# Shaping an antibody interface against Gar1

A tyrosine on one strand of the target sits among side chains from both chains of the starting antibody. The target is Gar1, an H/ACA RNA-protein complex protein from a Thermoprotei archaeon, and the binder is an Fv fragment. Every structure and every statement about binding here comes from computational prediction, not measurement.

Target sequence: MVFCRSFLSGVDLIRLGYFIHWTPSKKILVKMTMKKLPRLGVRVINSSGRVVGKVVDVIGPVKSPYAVVKPVRRNIDLKTYEELYIKPYFRRERK

Starting design: VH: EVQLQQSGGELAKPGASVKMSCKSSGYTPTRIVIHWAKQAAGAGLEWIGYIMLDVGDAAYNAAFKGKATLAADKSSSTAYMAAAALTSEDSAVYYCARFDPYGLEYWGQGTTLTVSS VL: DVLMTQAPLTLPVSLGDQASISCRSSQAVGYGDVNIYLEWYLQKPGQSPALLIYKGSNRFSGVPDRFSGSGSGTDFTLKISRVEAEDLGVYYCFQTYTETHTFGGGTKLEIK

Co-folded model of the target and the binder:
């Protein structure tokens, strides 16, 4: 009866923001829409539930920040303004 | 079925300001990102910027910073472009267009701005 | 900003001819094999622009197969295998790879 979807896609997801463009150093640049800062190292997931990378930095103005995401591989297909996500409870897994 | 309806043409005097609108209607499963472009008579298209309607965040071509201001009303799915300190060089047709998901698939009909000399 | 240079600026043709339009960018407008942020638009006389080609080579829905796009990196080409009267107008390339997006200067396709 209950389909077990992938663990990364089947739990509460927070929209990190929208893909804008690739940085000169070939990282994924995300215009953030979430209000809280993501933990560095958190995995980033696309709308299909696939991991595209991990957050390595947050830059830009305090009121209009960007997340910098290191891609898991070079040939990730990203559509301009594609929505990207993280899981909200990663902070509870410290220790 | 997506349609972009732009506000009517404008006649302005030098030094004045104008605000034009672009209302998006129809079904869409994606977020609405509205781009703006300028086309002076006999000239090509110039990209002005975009605005993301759900968050109100905008990006601008540096050439239009200080000239153009983009705003949004999410509840009415409407984007706005204001232009200030008008000169005759601002006379143009202004288009809005919605990006979805690989390009500017939907275009408004254009708003003609004429700034008298 | 990425400079997008189109050639020729004006392209006179006879109906039924092949047409070829060039767009060159001052830097690559893509990354890897799959991420190409280059589009082609046609603006017919008195009309708004319309999308023809996305990701460098993909025809948008409803675009006839006489239109083909090719290229990568900094050099892109739009070809029309047999020009028809409805193809007349101004063609623009457009890049969205960088934060500031850039149109090419346009190529006017007109009858000889």
């Amino acid at each position: 009866m209950v389909f077990c979807r992938s663990f990364l896609s089947g739990v509460d997801l927070i929209r990190l923001g929208y893909f804008i463009h690739w940085t000169p150093s070939k990282k994924i640049l995300v215009k953030m829409t979430m209000k809280k800062l993501p933990r560095l190292g958190v995995r980033v997931i696309n709308s299909s539930g696939r991991v595209v990378g991990k957050v390595v930095d947050v830059i830009g103005p305090v009121k209009s920040p960007y997340a910098v995401v290191k891609p898991v591989r070079r040939n990730i297909d990203l559509k301009t303004y594609e929505e990207l996500y993280i899981k909200p409870y990663f902070r509870r897994e410290r220790k | 079925e997506v349609q972009l309806q732009q506000s009517g043409g404008e006649l302005a005097k030098p030094g004045a300001s104008v605000k034009m609108s672009c209302k998006s209607s129809g079904y869409t499963p994606t977020r609405i990102v509205i781009h703006w472009a300028k086309q002076a008579a006999g000239a090509g298209l110039e990209w002005i910027g975009y605005i993301m309607l759900d968050v109100g965040d905008a990006a601008y071509n540096a050439a239009f910073k200080g000239k153009a201001t983009l705003a949004a009303d999410k509840s009415s799915s409407t984007a706005y472009m204001a232009a200030a300190a008008l000169t005759s060089e601002d006379s143009a047709v202004y288009y809005c267009a919605r990006f979805d998901p690989y390009g500017l698939e939907y275009w408004g009909q254009g708003t003609t701005l004429t700034v008298s000399s | 900003d990425v400079l997008m240079t189109q050639a020729p600026l004006t392209l006179p043709v006879s109906l039924g001819d092949q047409a070829s339009i060039s767009c060159r960018s001052s830097q690559a407008v893509g990354y890897g094999d799959v991420n190409i942020y280059l589009e082609w638009y046609l603006q017919k006389p008195g009309q708004s622009p319309a999308l023809l080609i996305y990701k460098g080579s993909n025809r948008f829905s409803g675009v006839p197969d006489r239109f083909s796009g090719s290229g990568s990196g900094t050099d892109f080409t739009l070809k029309i295998s047999r020009v028809e009267a409805e193809d007349l107008g101004v063609y623009y390339c457009f890049q969205t790879y960088t934060e500031t997006h850039t149109f090419g200067g346009g190529t006017k396709l007109e009858i000889k």

The prefixes H: and L: mark the binder's heavy and light chains, and unprefixed residues belong to the target. Numbering is sequential along each chain. That tyrosine is Tyr81, flanked by Tyr18 toward the heavy chain and by Trp22 and a loop from Arg74 to Thr80 toward the light chain. Each trial modifies the incumbent, the best design so far, and is compared with it.

## L:Y31E

The swap L:Y31E leaves predicted affinity about the same. In CDR-L1, L:Tyr31 lies against Trp22, Lys26 and Arg74. Glutamate gives up Arg74 and forms a salt bridge with Lys26, which loses its hydrogen bond to L:Tyr97. These changes may cancel, and the starting design remains the incumbent.

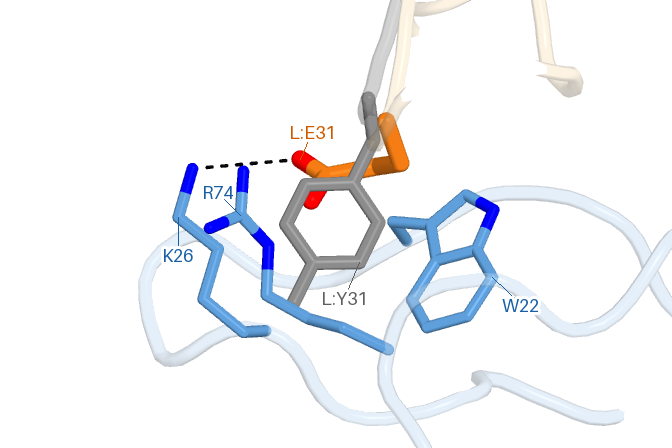
L:Y31E beside Trp22, Lys26 and Arg74, with the old side chain gray, the new one orange and target residues blue. Dashes in these pictures mark polar contacts in a single prediction; the description keeps to bonds found in a majority of the models.

## H:V55I

With H:V55I, the calculation shows no clear preference. This CDR-H2 valine rests on Thr33, and the longer isoleucine also reaches Lys31. The extra contact appears to add little, so valine stays.

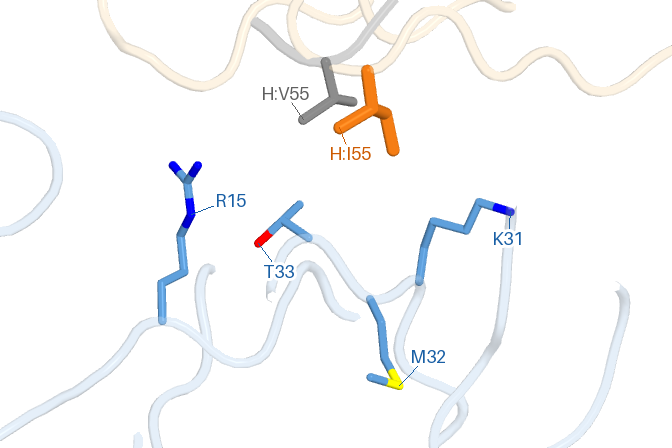
H:V55I near Arg15, Lys31, Met32 and Thr33.

## H:M52W and L:Y37F

Together, H:M52W and L:Y37F are predicted to bind about as well as the incumbent. Tryptophan keeps the methionine's contacts with Tyr18 and Tyr81 and extends to Ile20 and Lys31, but H:Tyr50 leaves Tyr81 and H:Asp54 loses its bonds to Arg15 and Tyr18. In CDR-L1, phenylalanine still meets Phe19 and Trp22 but lacks the hydroxyl that bonded to Trp22 and the Leu78 backbone. Added packing may offset lost polar bonds; neither swap is kept.

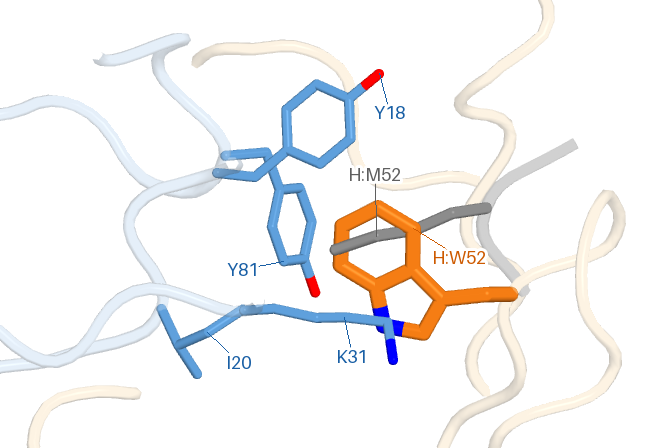
H:M52W among Tyr18, Ile20, Lys31 and Tyr81.

## H:D57F

Predicted affinity increases with H:D57F. The CDR-H2 aspartate forms a salt bridge with Lys31, whereas phenylalanine lies against both Lys31 and Tyr66. Lysine has a long hydrocarbon stem, and covering it along with a neighboring ring plausibly repays more than an exposed ion pair. Although H:Pro101 slips away from Lys79, this design becomes the incumbent.

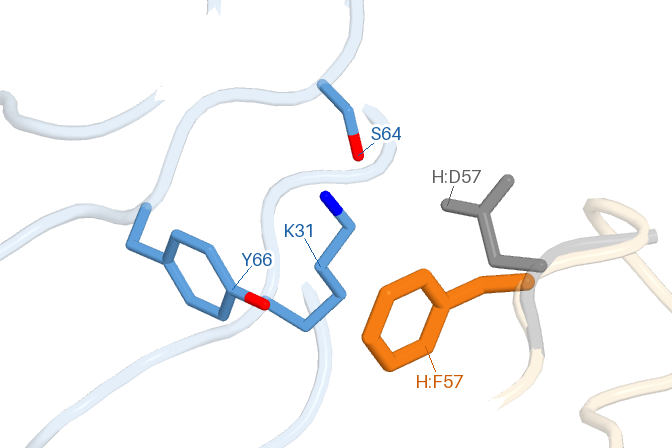
H:D57F with Lys31, Ser64 and Tyr66.

## H:V33Y and H:Y50W

The pair H:V33Y and H:Y50W is strongly disfavored by the calculation. Both positions, in CDR-H1 and CDR-H2, border Tyr81. The larger rings also reach Tyr18, and tryptophan hydrogen-bonds to Tyr81. However, H:Met52 loses Tyr81, while H:Arg31 and H:Asp54 lose their hold on Tyr18. Crowding is a likely explanation, and the pair is dropped.

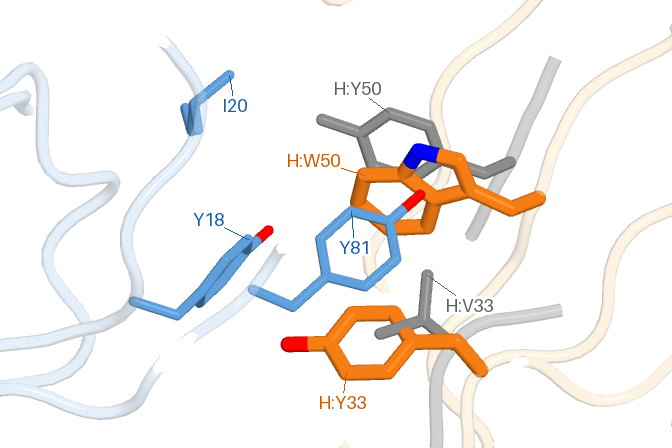
H:Y50W and H:V33Y around Tyr18, Ile20 and Tyr81.

## H:F99L and L:H101V

Combining H:F99L with L:H101V sharply decreases predicted affinity. In the incumbent, H:Phe99 of CDR-H3 presses against Thr80 and Tyr81, while L:His101 of CDR-L3 only grazes Tyr81. The variant has no reliably modelled binding position, so its contacts cannot be read. Removing both rings may leave Tyr81 poorly supported, and the incumbent stands.

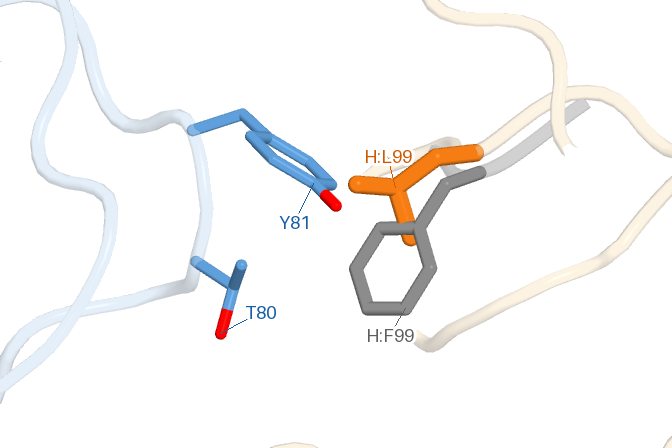
H:F99L beside Thr80 and Tyr81, with the variant laid onto the earlier design's pose.

## H:V33L

On its own, H:V33L makes little difference to predicted binding. Leucine touches Tyr81 as valine does, and L:Thr96 gains a hydrogen bond to Thr80, but H:His35 and H:Met52 lose their contacts with Tyr81. A slightly larger aliphatic group seems tolerated without benefit. Valine is retained.

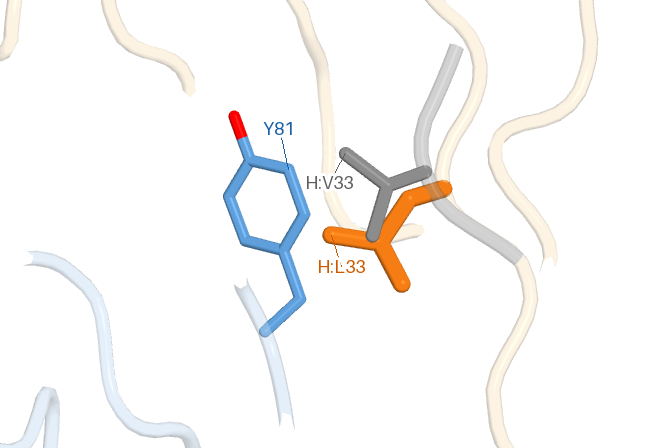
H:V33L next to Tyr81.

## H:R31D and H:F57V

The design carrying H:R31D and H:F57V is predicted to bind worse. In CDR-H1, aspartate keeps the arginine's contact with Tyr18 but brings a negative charge close to Glu83. Valine holds Lys31 but falls short of Tyr66. Repulsion and lost packing could each contribute, and both swaps are discarded.

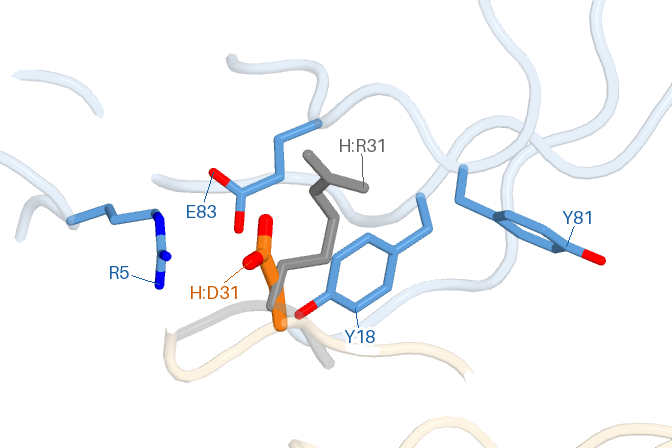
H:R31D near Arg5, Tyr18, Tyr81 and Glu83.

## H:D54E and L:Y31F

The calculation favors H:D54E together with L:Y31F. The longer CDR-H2 acid keeps its hydrogen bond to Tyr18 and makes a salt bridge with Arg15 that aspartate lacks in the incumbent, though it also approaches Glu83. L:Phe31 stays on Trp22 and Lys26 but leaves Arg74, and light-chain hydrogen bonds to Asn75, Leu78 and Lys26 disappear. The salt bridge is a plausible source of the gain, but neither swap is tested alone. Both enter the incumbent.

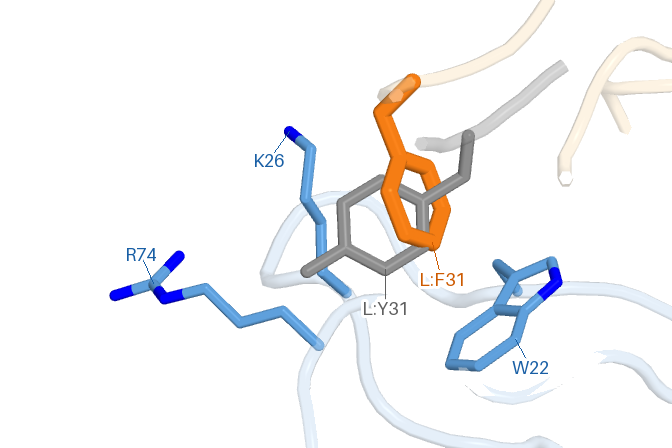
L:Y31F against Trp22, Lys26 and Arg74.

## H:E54P and H:P101Y

Predicted affinity decreases with H:E54P and H:P101Y. Proline at H:54 makes no lasting target contact, forfeiting the bonds to Arg15 and Tyr18. Tyrosine in CDR-H3 meets Lys79, as the proline it replaces does in the incumbent. Losing the acid probably outweighs a new hydrogen bond from H:Arg31 to the Tyr81 backbone. The incumbent is unchanged.

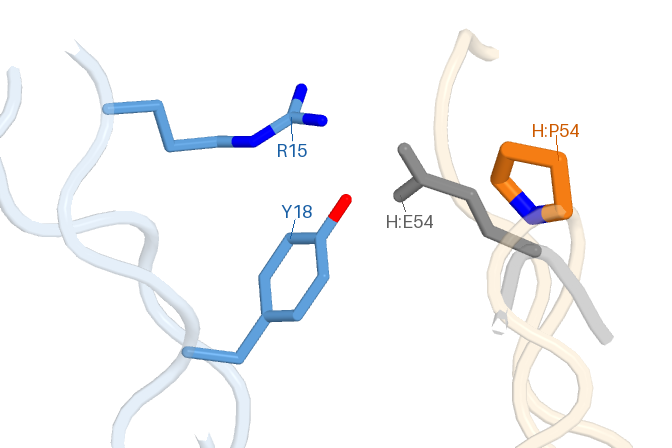
H:E54P near Arg15 and Tyr18.

## H:Y50F and H:P101G

With H:Y50F and H:P101G, the design is predicted to bind far worse. Phenylalanine still rests on Tyr81, while glycine scarcely reaches Lys79. Such small contact changes do not explain so large a loss. Glycine may loosen CDR-H3, or the tyrosine hydroxyl may have a structural role. Neither swap is carried forward.

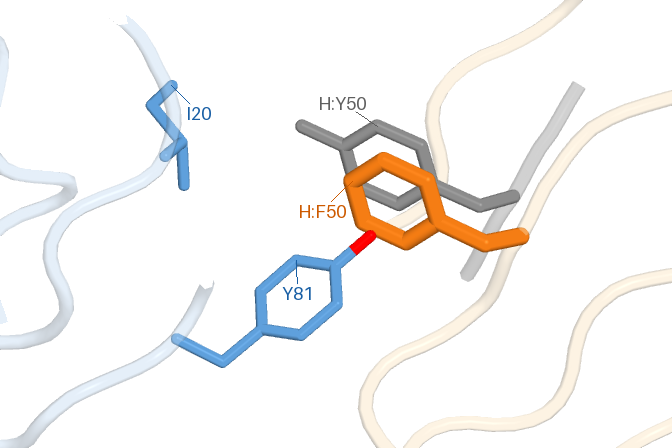
H:Y50F beside Ile20 and Tyr81.

## H:P101L

Predicted affinity holds roughly steady after H:P101L. Leucine only brushes Lys79, and H:Glu54 no longer sits close to Glu83. This suggests that neither proline itself nor close packing on Lys79 is essential, so weaker Lys79 contact is unlikely to explain the preceding result. Proline stays.

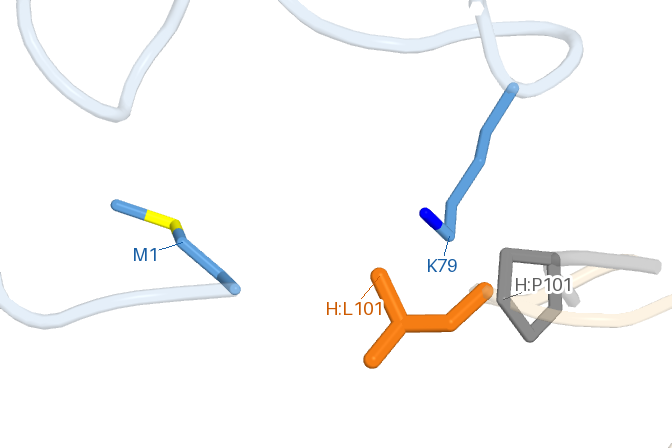
H:P101L with Met1 and Lys79.

## H:F99Y and L:F31Q

The swaps H:F99Y and L:F31Q are jointly disfavored by the calculation. Tyrosine preserves the contacts with Thr80 and Tyr81, and glutamine those with Trp22 and Lys26. L:Tyr37 gains Phe19 while L:Asn35 loses Trp22. The contacts offer no clear cause. Since polar glutamate is tolerated at L:31, an awkwardly placed hydroxyl at H:99 is one possibility. Both phenylalanines remain.

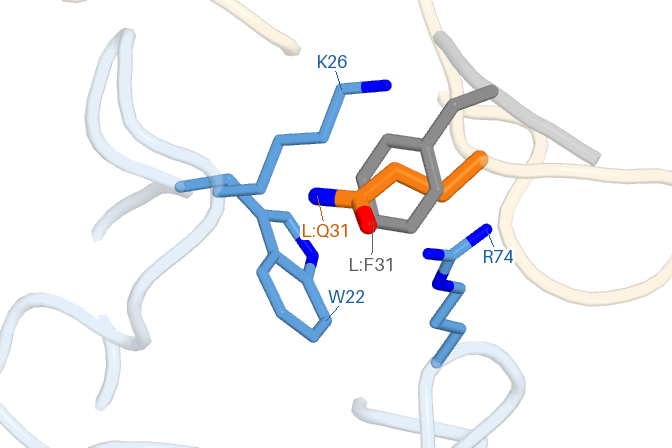
L:F31Q near Trp22, Lys26 and Arg74.

## H:V33F and L:Y37I

A large decrease in predicted affinity follows H:V33F and L:Y37I. The ring at H:33 touches Tyr18 and Tyr81, and H:Met52 loses Tyr81, as it does with the other enlargements there. Isoleucine surrenders the tyrosine's hydrogen bond and close packing with Trp22, only skimming that residue and Thr80. Crowding on one side and a gap on the other may both count. The pair is set aside.

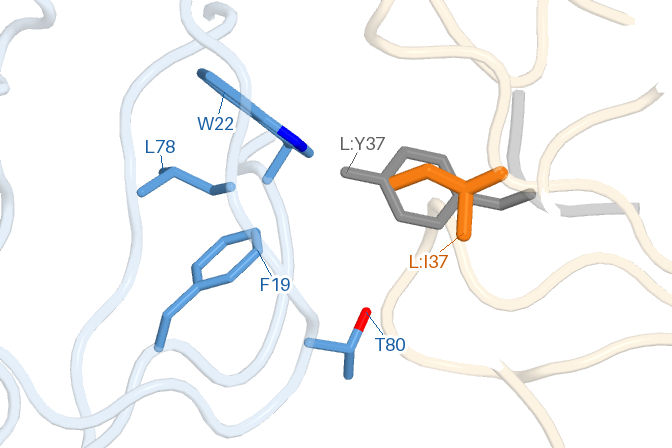
L:Y37I among Phe19, Trp22, Leu78 and Thr80.

## H:T30K and H:R31N

The combination of H:T30K and H:R31N is predicted to bind better. In CDR-H1, threonine has only marginal contact with Arg15, Tyr18 and Glu83. Lysine forms a salt bridge with Glu83, despite lying near the positive Arg15, and asparagine preserves the arginine's contact with Tyr18. Shifting the positive charge by one position may aim it better, though the swaps cannot be credited separately. Both join the incumbent.

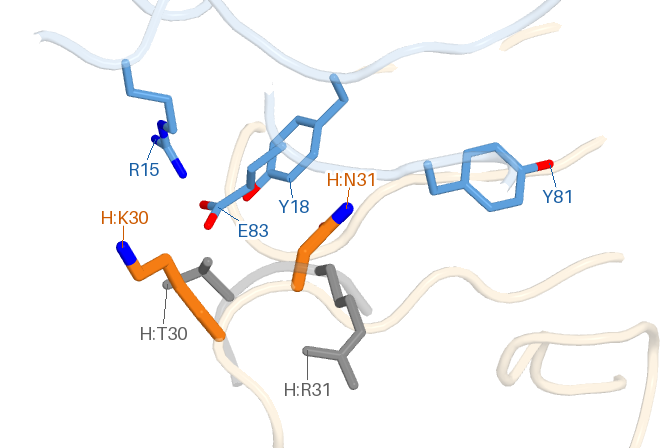
H:R31N and H:T30K with Arg15, Tyr18, Tyr81 and Glu83.

## H:F99M and H:Y102T

The calculation strongly disfavors H:F99M with H:Y102T. Methionine keeps Tyr81 but loses Thr80, and threonine gives up the tyrosine's faint contact with Lys79, although H:Pro101 now settles against that lysine. Removing both rings may deprive CDR-H3 of its shape as well as its packing. The incumbent stands.

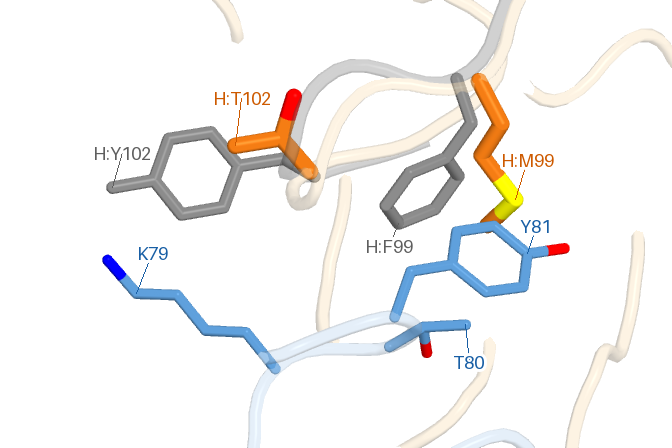
H:F99M and H:Y102T near Lys79, Thr80 and Tyr81.

## The resulting design

The best design carries H:T30K, H:R31N, H:D54E, H:D57F and L:Y31F. It is predicted to bind far better than the start, with a confidently modelled interface.

Final design: VH: EVQLQQSGGELAKPGASVKMSCKSSGYTPKNIVIHWAKQAAGAGLEWIGYIMLEVGFAAYNAAFKGKATLAADKSSSTAYMAAAALTSEDSAVYYCARFDPYGLEYWGQGTTLTVSS VL: DVLMTQAPLTLPVSLGDQASISCRSSQAVGFGDVNIYLEWYLQKPGQSPALLIYKGSNRFSGVPDRFSGSGSGTDFTLKISRVEAEDLGVYYCFQTYTETHTFGGGTKLEIK

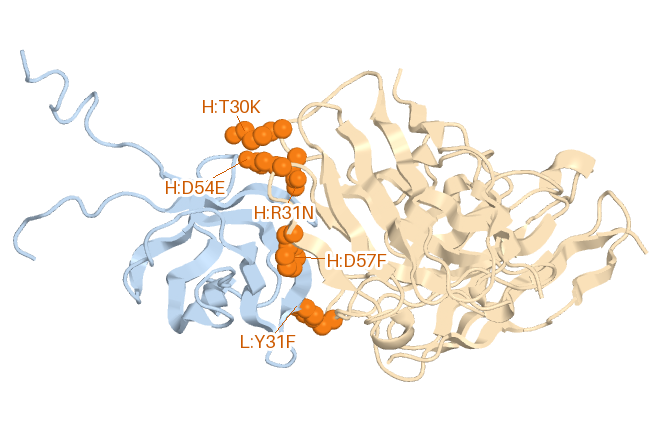
The whole final complex, with the target pale blue, the binder pale orange and side chains that differ from the start as orange spheres.

## What Gar1 asks of a binder

The predictions favor preserving the enclosure around Tyr81: a compact aliphatic residue at H:33, hydrogen-bonding H:His35, and packing from H:Tyr50, H:Met52 and H:Phe99. Every design with a ring at H:33, or a replacement at H:50 or H:99, is disfavored, though each carries a second swap.

Around this center, the calculation favors an aromatic ring at H:57 against Lys31 and Tyr66, the only gain traced to a single swap. The other gains come in pairs and support a long acid at H:54 facing Arg15 and Tyr18, and lysine at H:30 facing Glu83 beside a neutral H:Asn31. In the modelled light chain, L:Phe31, L:Tyr37 and L:Tyr97 cover Trp22, while L:Asn35 bonds to the Ile76 backbone and L:Lys55 pairs with Asp77.

The predictions caution against an acid at H:31, proline at H:54, loss of the ring at L:37 and glycine at H:101, again on paired evidence. Extra bulk alone, at H:33, H:55 or H:101, brings no predicted gain.